Antibody Fv variants against the cold shock-like protein CspA

A lone tryptophan, flanked by phenylalanines on an exposed sheet, marked the binding site on the bacterial cold shock-like protein CspA. Beside it ran a loop of charged residues and glycine. All structures and binding effects described here were computed, and none was measured.

Target sequence: MNDQNADRCLGTVKWFNDGKGFGFITSDTGGEDLFAHFSAIQSNGFKSLAEGDRVSFNIVDGPKGKQASNIQKVN

Starting binder: VH: QVQLVQSGAEVKKPGASVKVSCKASGYTSGDYTFHWVRQAPGQGLEWMGRIYPKYGVTKYAPRLQDRVTMTRDTSTSTVYMELSSLRSEDTAVYYCARDSIPDEDENYWGQGTTVTVSS VL: DVVMTQSPLSLPVTLGQPASISCKSSQSLDKGDGIILLNWFQQRPGQSPRRLIYEMSNRDSGVPDRFSGSGSGTDFTLKISRVEAEDVGVYYCMQEQRDPNTFGQGTRLEIK

The predicted pose of the binder on its target:
Amino acid sequence: MNDQNADRCLGTVKWFNDGKGFGFITSDTGGEDLFAHFSAIQSNGFKSLAEGDRVSFNIVDGPKGKQASNIQKVN
Amino acid sequence: QVQLVQSGAEVKKPGASVKVSCKASGYTSGDYTFHWVRQAPGQGLEWMGRIYPKYGVTKYAPRLQDRVTMTRDTSTSTVYMELSSLRSEDTAVYYCARDSIPDEDENYWGQGTTVTVSS
Amino acid sequence: DVVMTQSPLSLPVTLGQPASISCKSSQSLDKGDGIILLNWFQQRPGQSPRRLIYEMSNRDSGVPDRFSGSGSGTDFTLKISRVEAEDVGVYYCMQEQRDPNTFGQGTRLEIK
């Protein structure tokens, strides 16, 4: 059953600073908070998130540890 | 090398507006956030707001949001701060500053622009 | 708004001795993810501010290693291990964790 989610995760934006272009996401499955860089956000135009936004993403390794990639807002 | 050069000193009457410019060189201004910070005579620093020039996205300090507008001209690598309905307490040096991005450890400030509001 | 409170407001220091500046925030700046958006700035007489420390403890390029930042939660400290004549000026902490960005009121460092 869990194999369908091997590549995509759900989570909640913990915080995001649109001036700095980064923040953190808390995964629904727990574990460490995930670094979120603005360039990983799938959006037309200005790439930003708001605290409490629901998002889907992949987890990848980055220079600061685990981070979110291909971030999409979900309803 | 990165340089931020601001427009010259301004003297204004109460109720007027002022528009201060900040021209960036040594890179494109569309990829970095710029902040405006002011300092009244003998006082500390006050954050006024920020602009991300690539998209023109702004955030203003709540105390100033009714009177401040920040804009840009990406073709000239210039950001602007306009403050309207000027009062004597708006007398200050106005600074622009370019923020860093992740993995950069440099922060640049303009030379400051003195704005004097007097009757 | 997050209120940043510095102490002392005036800090006379003997040349060559250490100096320590405290900054307290009205709300925790530590969200448990290892990044605290707390900066320190120096403003020498007649000059624009200069960032010394970002993300609580990282020195900006060109900042001497006698400057260090530390802290957690609501309590933050800038230390100068041996004060030099060029360190005279006003020091500000500033948080970027919550909008709007807010500065402390400043600490004036002087050589006595």

Binder residues are labelled HC (heavy chain) or LC (light chain) and numbered sequentially along each chain; residues without either label belong to the target. In the starting model, the first LC loop covered Trp15, Phe22 and Phe24, the second HC loop lay against Phe46, and both chains met the stretch from Asn17 to Lys20. Each candidate was built on, and compared with, the best design so far, called the template.

1. The HC D99G variant was predicted to be severely detrimental. HC Asp99 had rested against target Lys20 and formed a salt bridge with it. Glycine offered no charge and a more flexible backbone, either of which might have mattered, but the variant could not be placed reliably on the target.

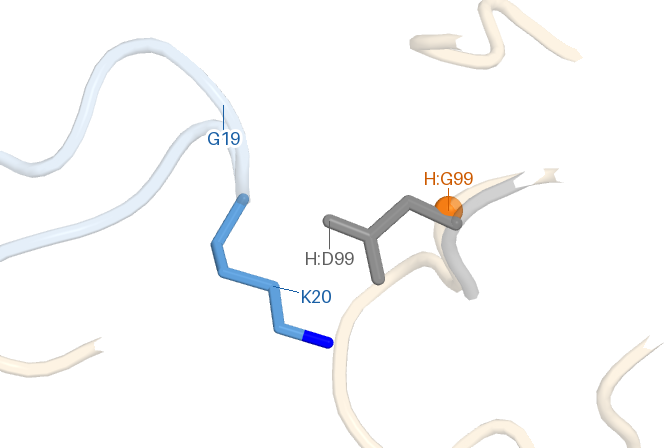
HC D99G is shown near target Gly19 and Lys20, with the old side chain gray, the new residue orange and the target blue. In every panel, a dashed line is a polar contact in that particular model; the text goes by what most predictions agree on, which may be fewer bonds.

2. The HC I101L+D103E variant gained predicted affinity and became the template. HC Ile101 had made no lasting contact, whereas leucine reached Phe38. HC Asp103 had only grazed Lys64, whereas the longer glutamate hydrogen-bonded to His37. Between them, HC Pro102 also picked up Gly21. Either substitution could have supplied the gain.

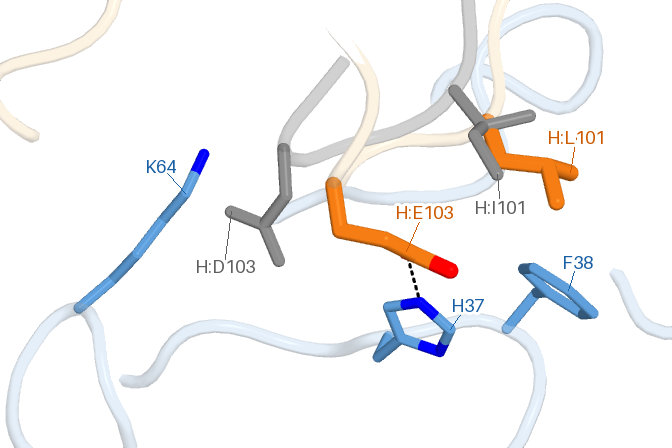
HC I101L+D103E is shown with target His37, Phe38 and Lys64.

3. Against the template, HC P102L was predicted to make a better binder, and it was carried forward. Proline had touched Gly21, Phe22, His37 and Phe38; leucine kept only Phe38. Around it, HC Asp31 gained Phe38 and HC Leu101 gained Lys20, while the losses included the HC Glu103 hydrogen bond to His37. Removing the rigid proline may have let the loop settle more favorably around Phe38.

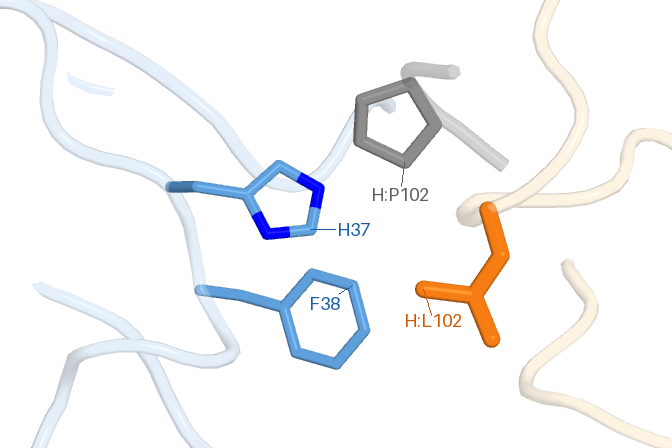
HC P102L is shown with target His37 and Phe38, the old binder laid onto the new pose.

4. HC L101I+L102V greatly reduced computed binding. Isoleucine at HC 101 still met Lys20 and Phe38 but lost the backbone hydrogen bond to His37, and valine at HC 102 no longer held Phe38. Side chains that branch next to the backbone probably suited this loop less well, though their separate effects were unresolved.

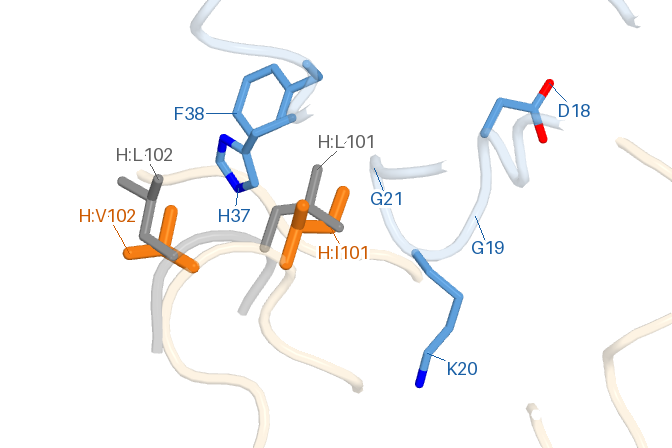
HC L101I+L102V is shown with target Lys20, His37 and Phe38.

5. Given HC T33L+Y52V, modelled binding dropped steeply. HC Thr33 had hydrogen-bonded to the Gly19 backbone, where leucine, lacking a hydroxyl, could only pack. At HC 52, valine gave up the contact that tyrosine had made with Phe46. Either loss could have contributed.

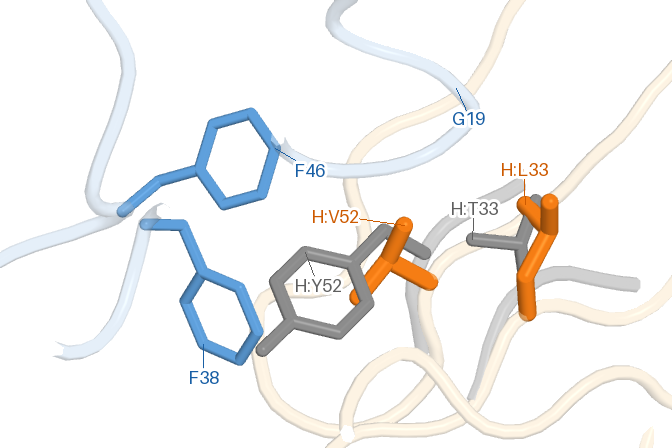
HC T33L+Y52V is shown with target Gly19, Phe38 and Phe46.

6. The computed verdict on HC Y52N was beneficial, and this candidate became the template. Asparagine kept the tyrosine's contact with Phe46, so an aromatic ring was not required there. Elsewhere, HC Thr33 gained packing against Gly19, HC Leu101 against Gly21 and LC Leu37 against Trp15, although the last left Lys20. The smaller side chain may have allowed the whole Fv to seat better.

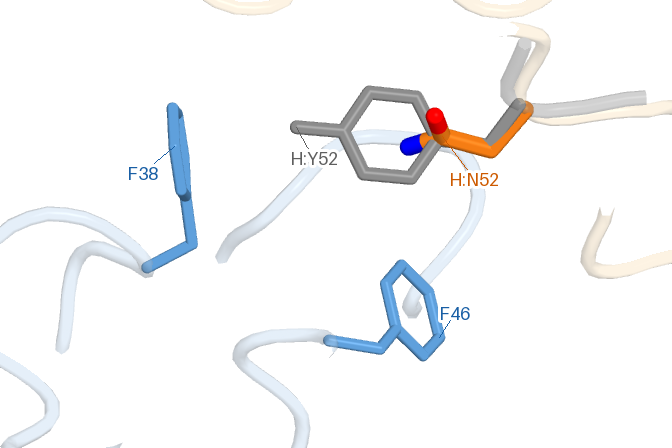
HC Y52N is shown with target Phe38 and Phe46.

7. The HC L101R + LC K31M variant roughly kept its predicted affinity and was not adopted. Arginine preserved the leucine's contacts, extended to Gly19 and Phe46, and hydrogen-bonded to the backbones of Asp18 and Lys47. Methionine, like the lysine before it, lay on Trp15 and bonded through its backbone to Lys14. The extra contacts brought no net benefit, perhaps because burying a flexible, charged arginine carried its own cost.

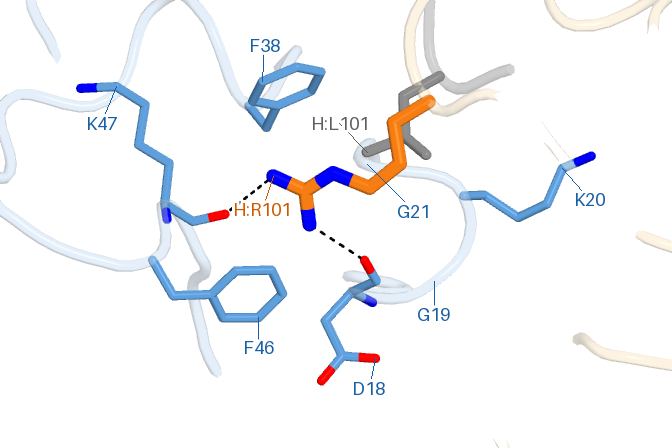
HC L101R is shown with target Asp18 through Gly21, Phe38, Phe46 and Lys47.

8. Relative to the template, HC V57I+E104A was predicted to leave a poorer binder. Isoleucine met Phe46 as valine had, but HC Asn52 lost its hold on that ring. Alanine removed the salt bridge from HC Glu104 to Lys64. Crowding at Phe46 and the missing charge pair were both plausible causes.

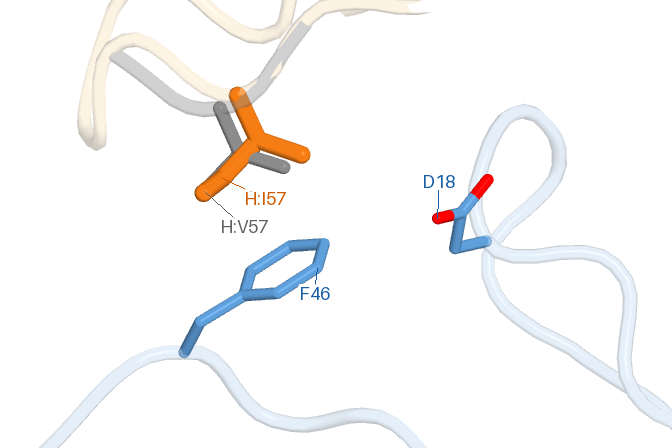
HC V57I is shown with target Asp18 and Phe46.

9. LC K31H did essentially nothing to computed binding, and the template stood. Histidine retained the lysine's backbone hydrogen bond to Lys14 and its contact with Trp15, adding some packing against Lys14. A bond made by the main chain could evidently survive a change of side chain.

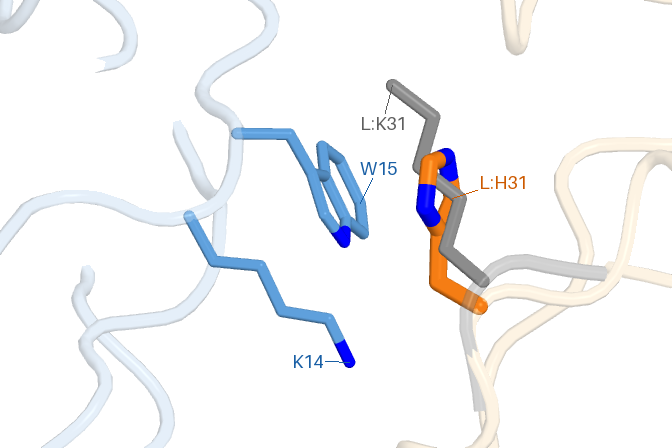
LC K31H is shown with target Lys14 and Trp15.

10. With HC R50Q+L101H, predicted binding fell. HC Arg50 had formed a salt bridge with Asp18 and leaned on Gly19; neutral glutamine scarcely reached either. Histidine at HC 101 packed much as leucine had, but exchanged the backbone hydrogen bond to His37 for a bond to the Gly19 backbone. The lost salt bridge was a likely contributor, though it was not tested alone.

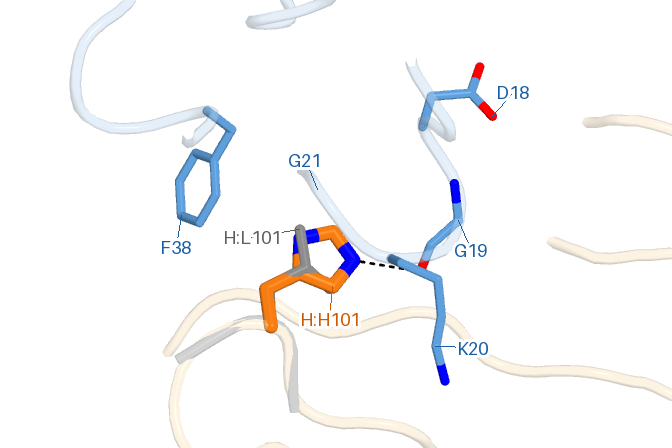
HC L101H is shown with target Asp18 through Gly21 and Phe38.

11. HC N52D was computed to be detrimental. Aspartate touched Phe46 just as asparagine had, so the contacts did not explain the result. Because the two are nearly identical in shape, the cost may have come from placing a negative charge against a nonpolar ring.

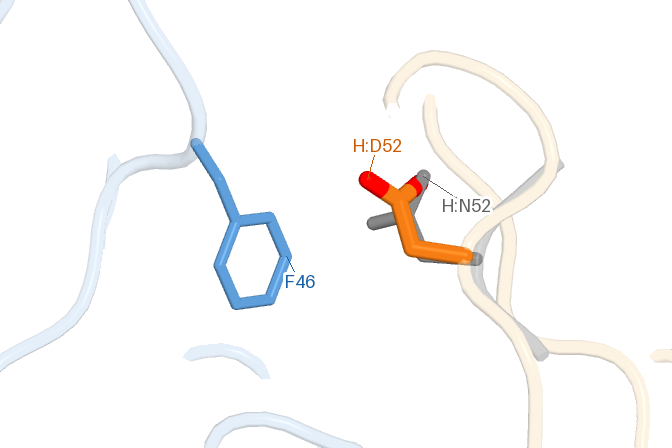
HC N52D is shown with target Phe46.

12. The LC E96R variant lost much of its predicted affinity. The backbone hydrogen bond to Asn17 survived, but glutamate's packing and salt bridge with Lys20 gave way to a close approach of like charges. HC packing on Gly19 and Gly21 also thinned. Turning attraction into repulsion at Lys20 was the simplest explanation.

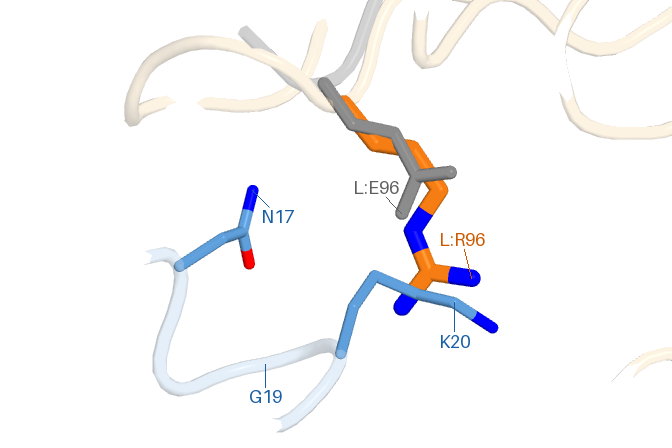
LC E96R is shown with target Asn17, Gly19 and Lys20.

13. Against the template, LC L37R+E55R was predicted to make a far poorer binder. LC Leu37 had nestled among Trp15, Asn17 and Phe22, while LC Glu55 had only brushed Phe22 and Lys64. No dependable model of the new complex emerged. Bulky positive side chains presumably fitted badly on an aromatic patch bordered by lysines.

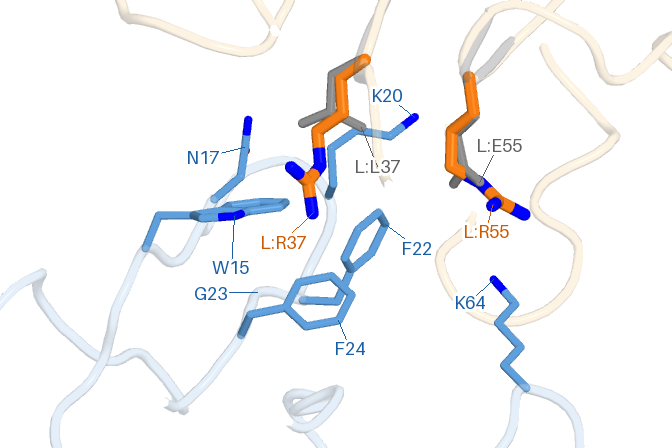
LC L37R+E55R is laid onto the template's pose, with target Trp15, Asn17, Lys20, Phe22, Phe24 and Lys64.

14. The effect of HC L101I + LC L37I on modelled binding was to reduce it. HC Ile101 lost Gly21 and, as in candidate 4, the backbone hydrogen bond to His37. LC Ile37 kept the leucine's partners and added Lys20, while LC Glu96 stopped packing on that lysine. Since both substitutions preserved size and nonpolar character, shape probably mattered at one position or both.

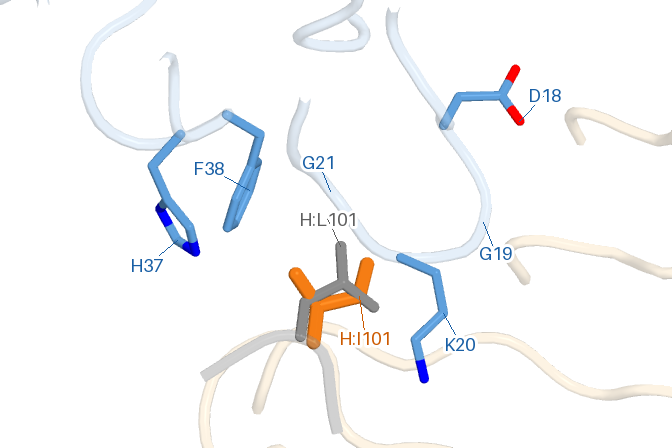
HC L101I is shown with target Lys20, Gly21, His37 and Phe38.

15. Given HC Y55T, predicted binding dropped. Tyrosine had spanned Gly45 and Phe46, whereas threonine reached only Phe46, and HC Asn52 slipped off that ring. The broad aromatic side chain seemed to cover this loop in a way that a short one could not.

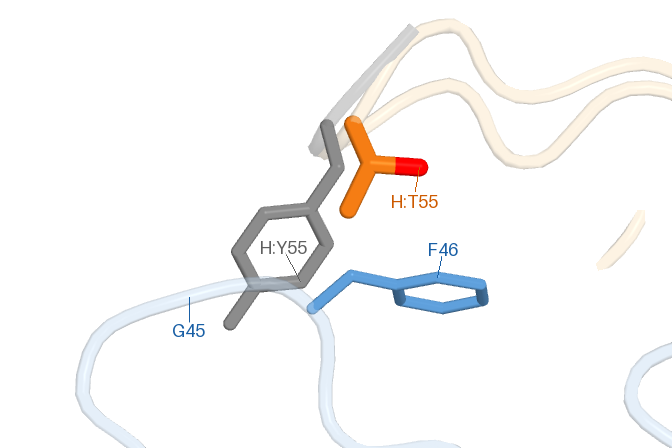
HC Y55T is shown with target Gly45 and Phe46.

16. The predicted verdict on HC T33R was strongly detrimental. Arginine kept the threonine's hydrogen bond and packing with Gly19, but also pressed its positive charge close to Lys20. HC Leu101 lost Gly21, LC Ile35 lost Phe35 and LC Leu37 lost Trp15. Repulsion and added bulk likely disturbed the fit of both chains.

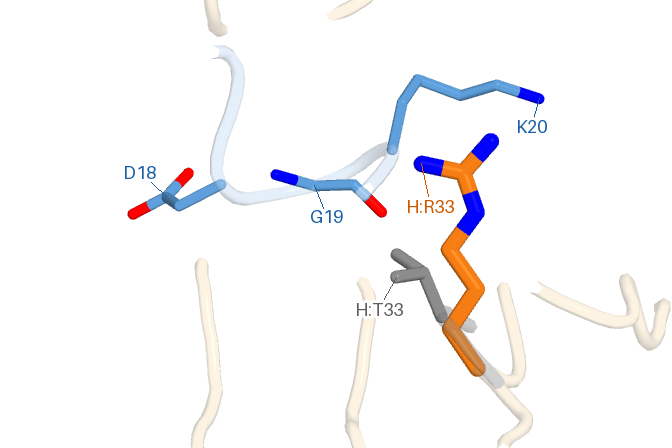
HC T33R is shown with target Asp18, Gly19 and Lys20.

17. The LC K31S variant kept about the same computed affinity and was not carried forward. Serine gave up the lysine's contact with Trp15 but held the backbone hydrogen bond to Lys14. Together with the methionine and histidine variants, this suggested that the side chain here contributed little.

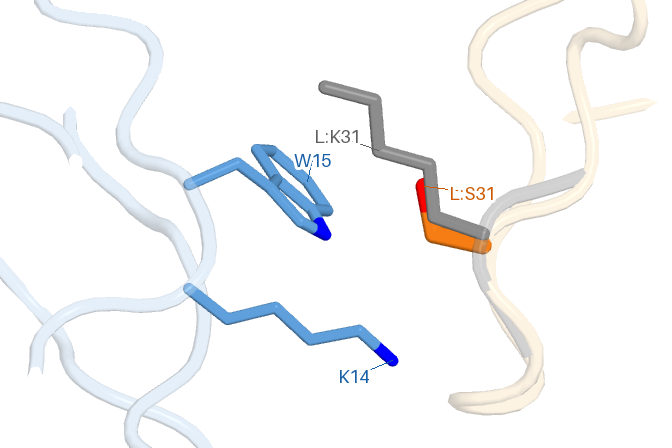
LC K31S is shown with target Lys14 and Trp15.

18. HC N52F + LC D33Y was predicted to leave a much poorer binder than the template. Phenylalanine kept Phe46 and added Gly19, while HC Thr33 lost its packing there. Tyrosine lay against Lys14, Trp15 and Phe24, but lacked LC Asp33's salt bridge to Lys14 and hydrogen bond to Trp15; the LC Lys31 bond to Lys14 also vanished. These losses may have outweighed relief from the like charge of target Asp33, although restored bulk at HC 52 could have shared the blame.

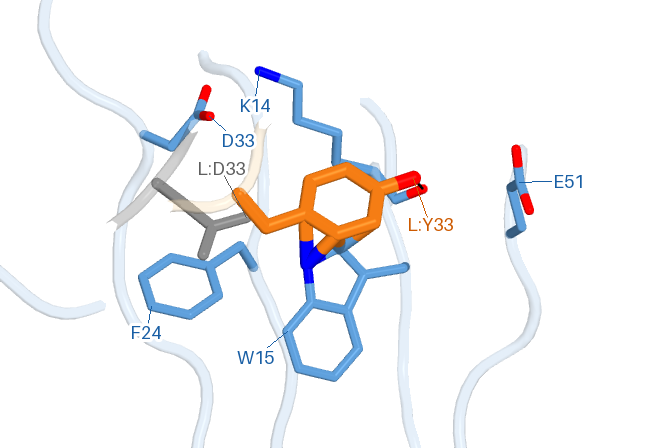
LC D33Y is shown with target Lys14, Trp15, Phe24, Asp33 and Glu51.

The best design overall was candidate 6, which carried HC Y52N+I101L+P102L+D103E and an unchanged LC. It was predicted to bind far better than the starting design, and its interface was modelled with confidence.

Final binder: VH: QVQLVQSGAEVKKPGASVKVSCKASGYTSGDYTFHWVRQAPGQGLEWMGRINPKYGVTKYAPRLQDRVTMTRDTSTSTVYMELSSLRSEDTAVYYCARDSLLEEDENYWGQGTTVTVSS VL: DVVMTQSPLSLPVTLGQPASISCKSSQSLDKGDGIILLNWFQQRPGQSPRRLIYEMSNRDSGVPDRFSGSGSGTDFTLKISRVEAEDVGVYYCMQEQRDPNTFGQGTRLEIK

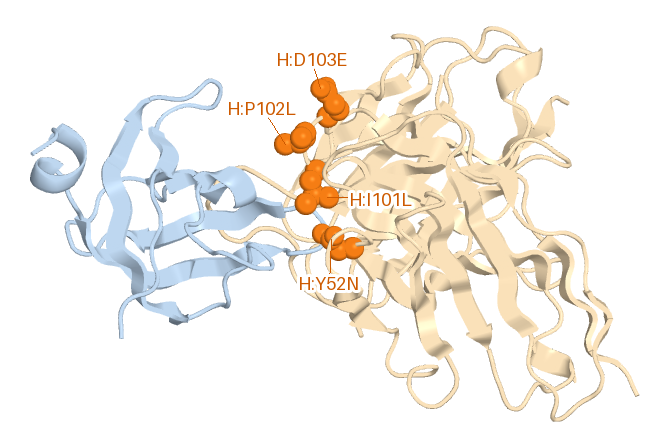
The final complex is shown with the target pale blue, the binder pale orange and the side chains that differ from the start as orange spheres.

Taken together, the predictions favored a binder that matched the charges of the target's Asn17 to Lys20 stretch. That meant acidic residues at HC 99 and LC 96, a small hydrogen-bonding threonine at HC 33 beside Gly19, and probably arginine at HC 50 opposite Asp18. Arginine near Lys20 was heavily disfavored at HC 33 and LC 96, although it appeared tolerated at HC 101, where it found backbone partners.

On the aromatic surfaces, the predictions favored particular shapes. Phe38 was best served by leucines at HC 101 and 102, and Phe46 by a small neutral asparagine at HC 52 alongside tyrosine at HC 55 and valine at HC 57. Paired substitutions pointed, less firmly, to leucine at LC 37 against Trp15 and Phe22, aspartate at LC 33 for Lys14 and Trp15, and glutamate at HC 104 for Lys64. LC 31, which bonded through its backbone, accepted varied side chains. The changes to avoid, by these predictions, were breaking salt bridges, placing an acid at HC 52, and trading the interface leucines for isoleucine or valine.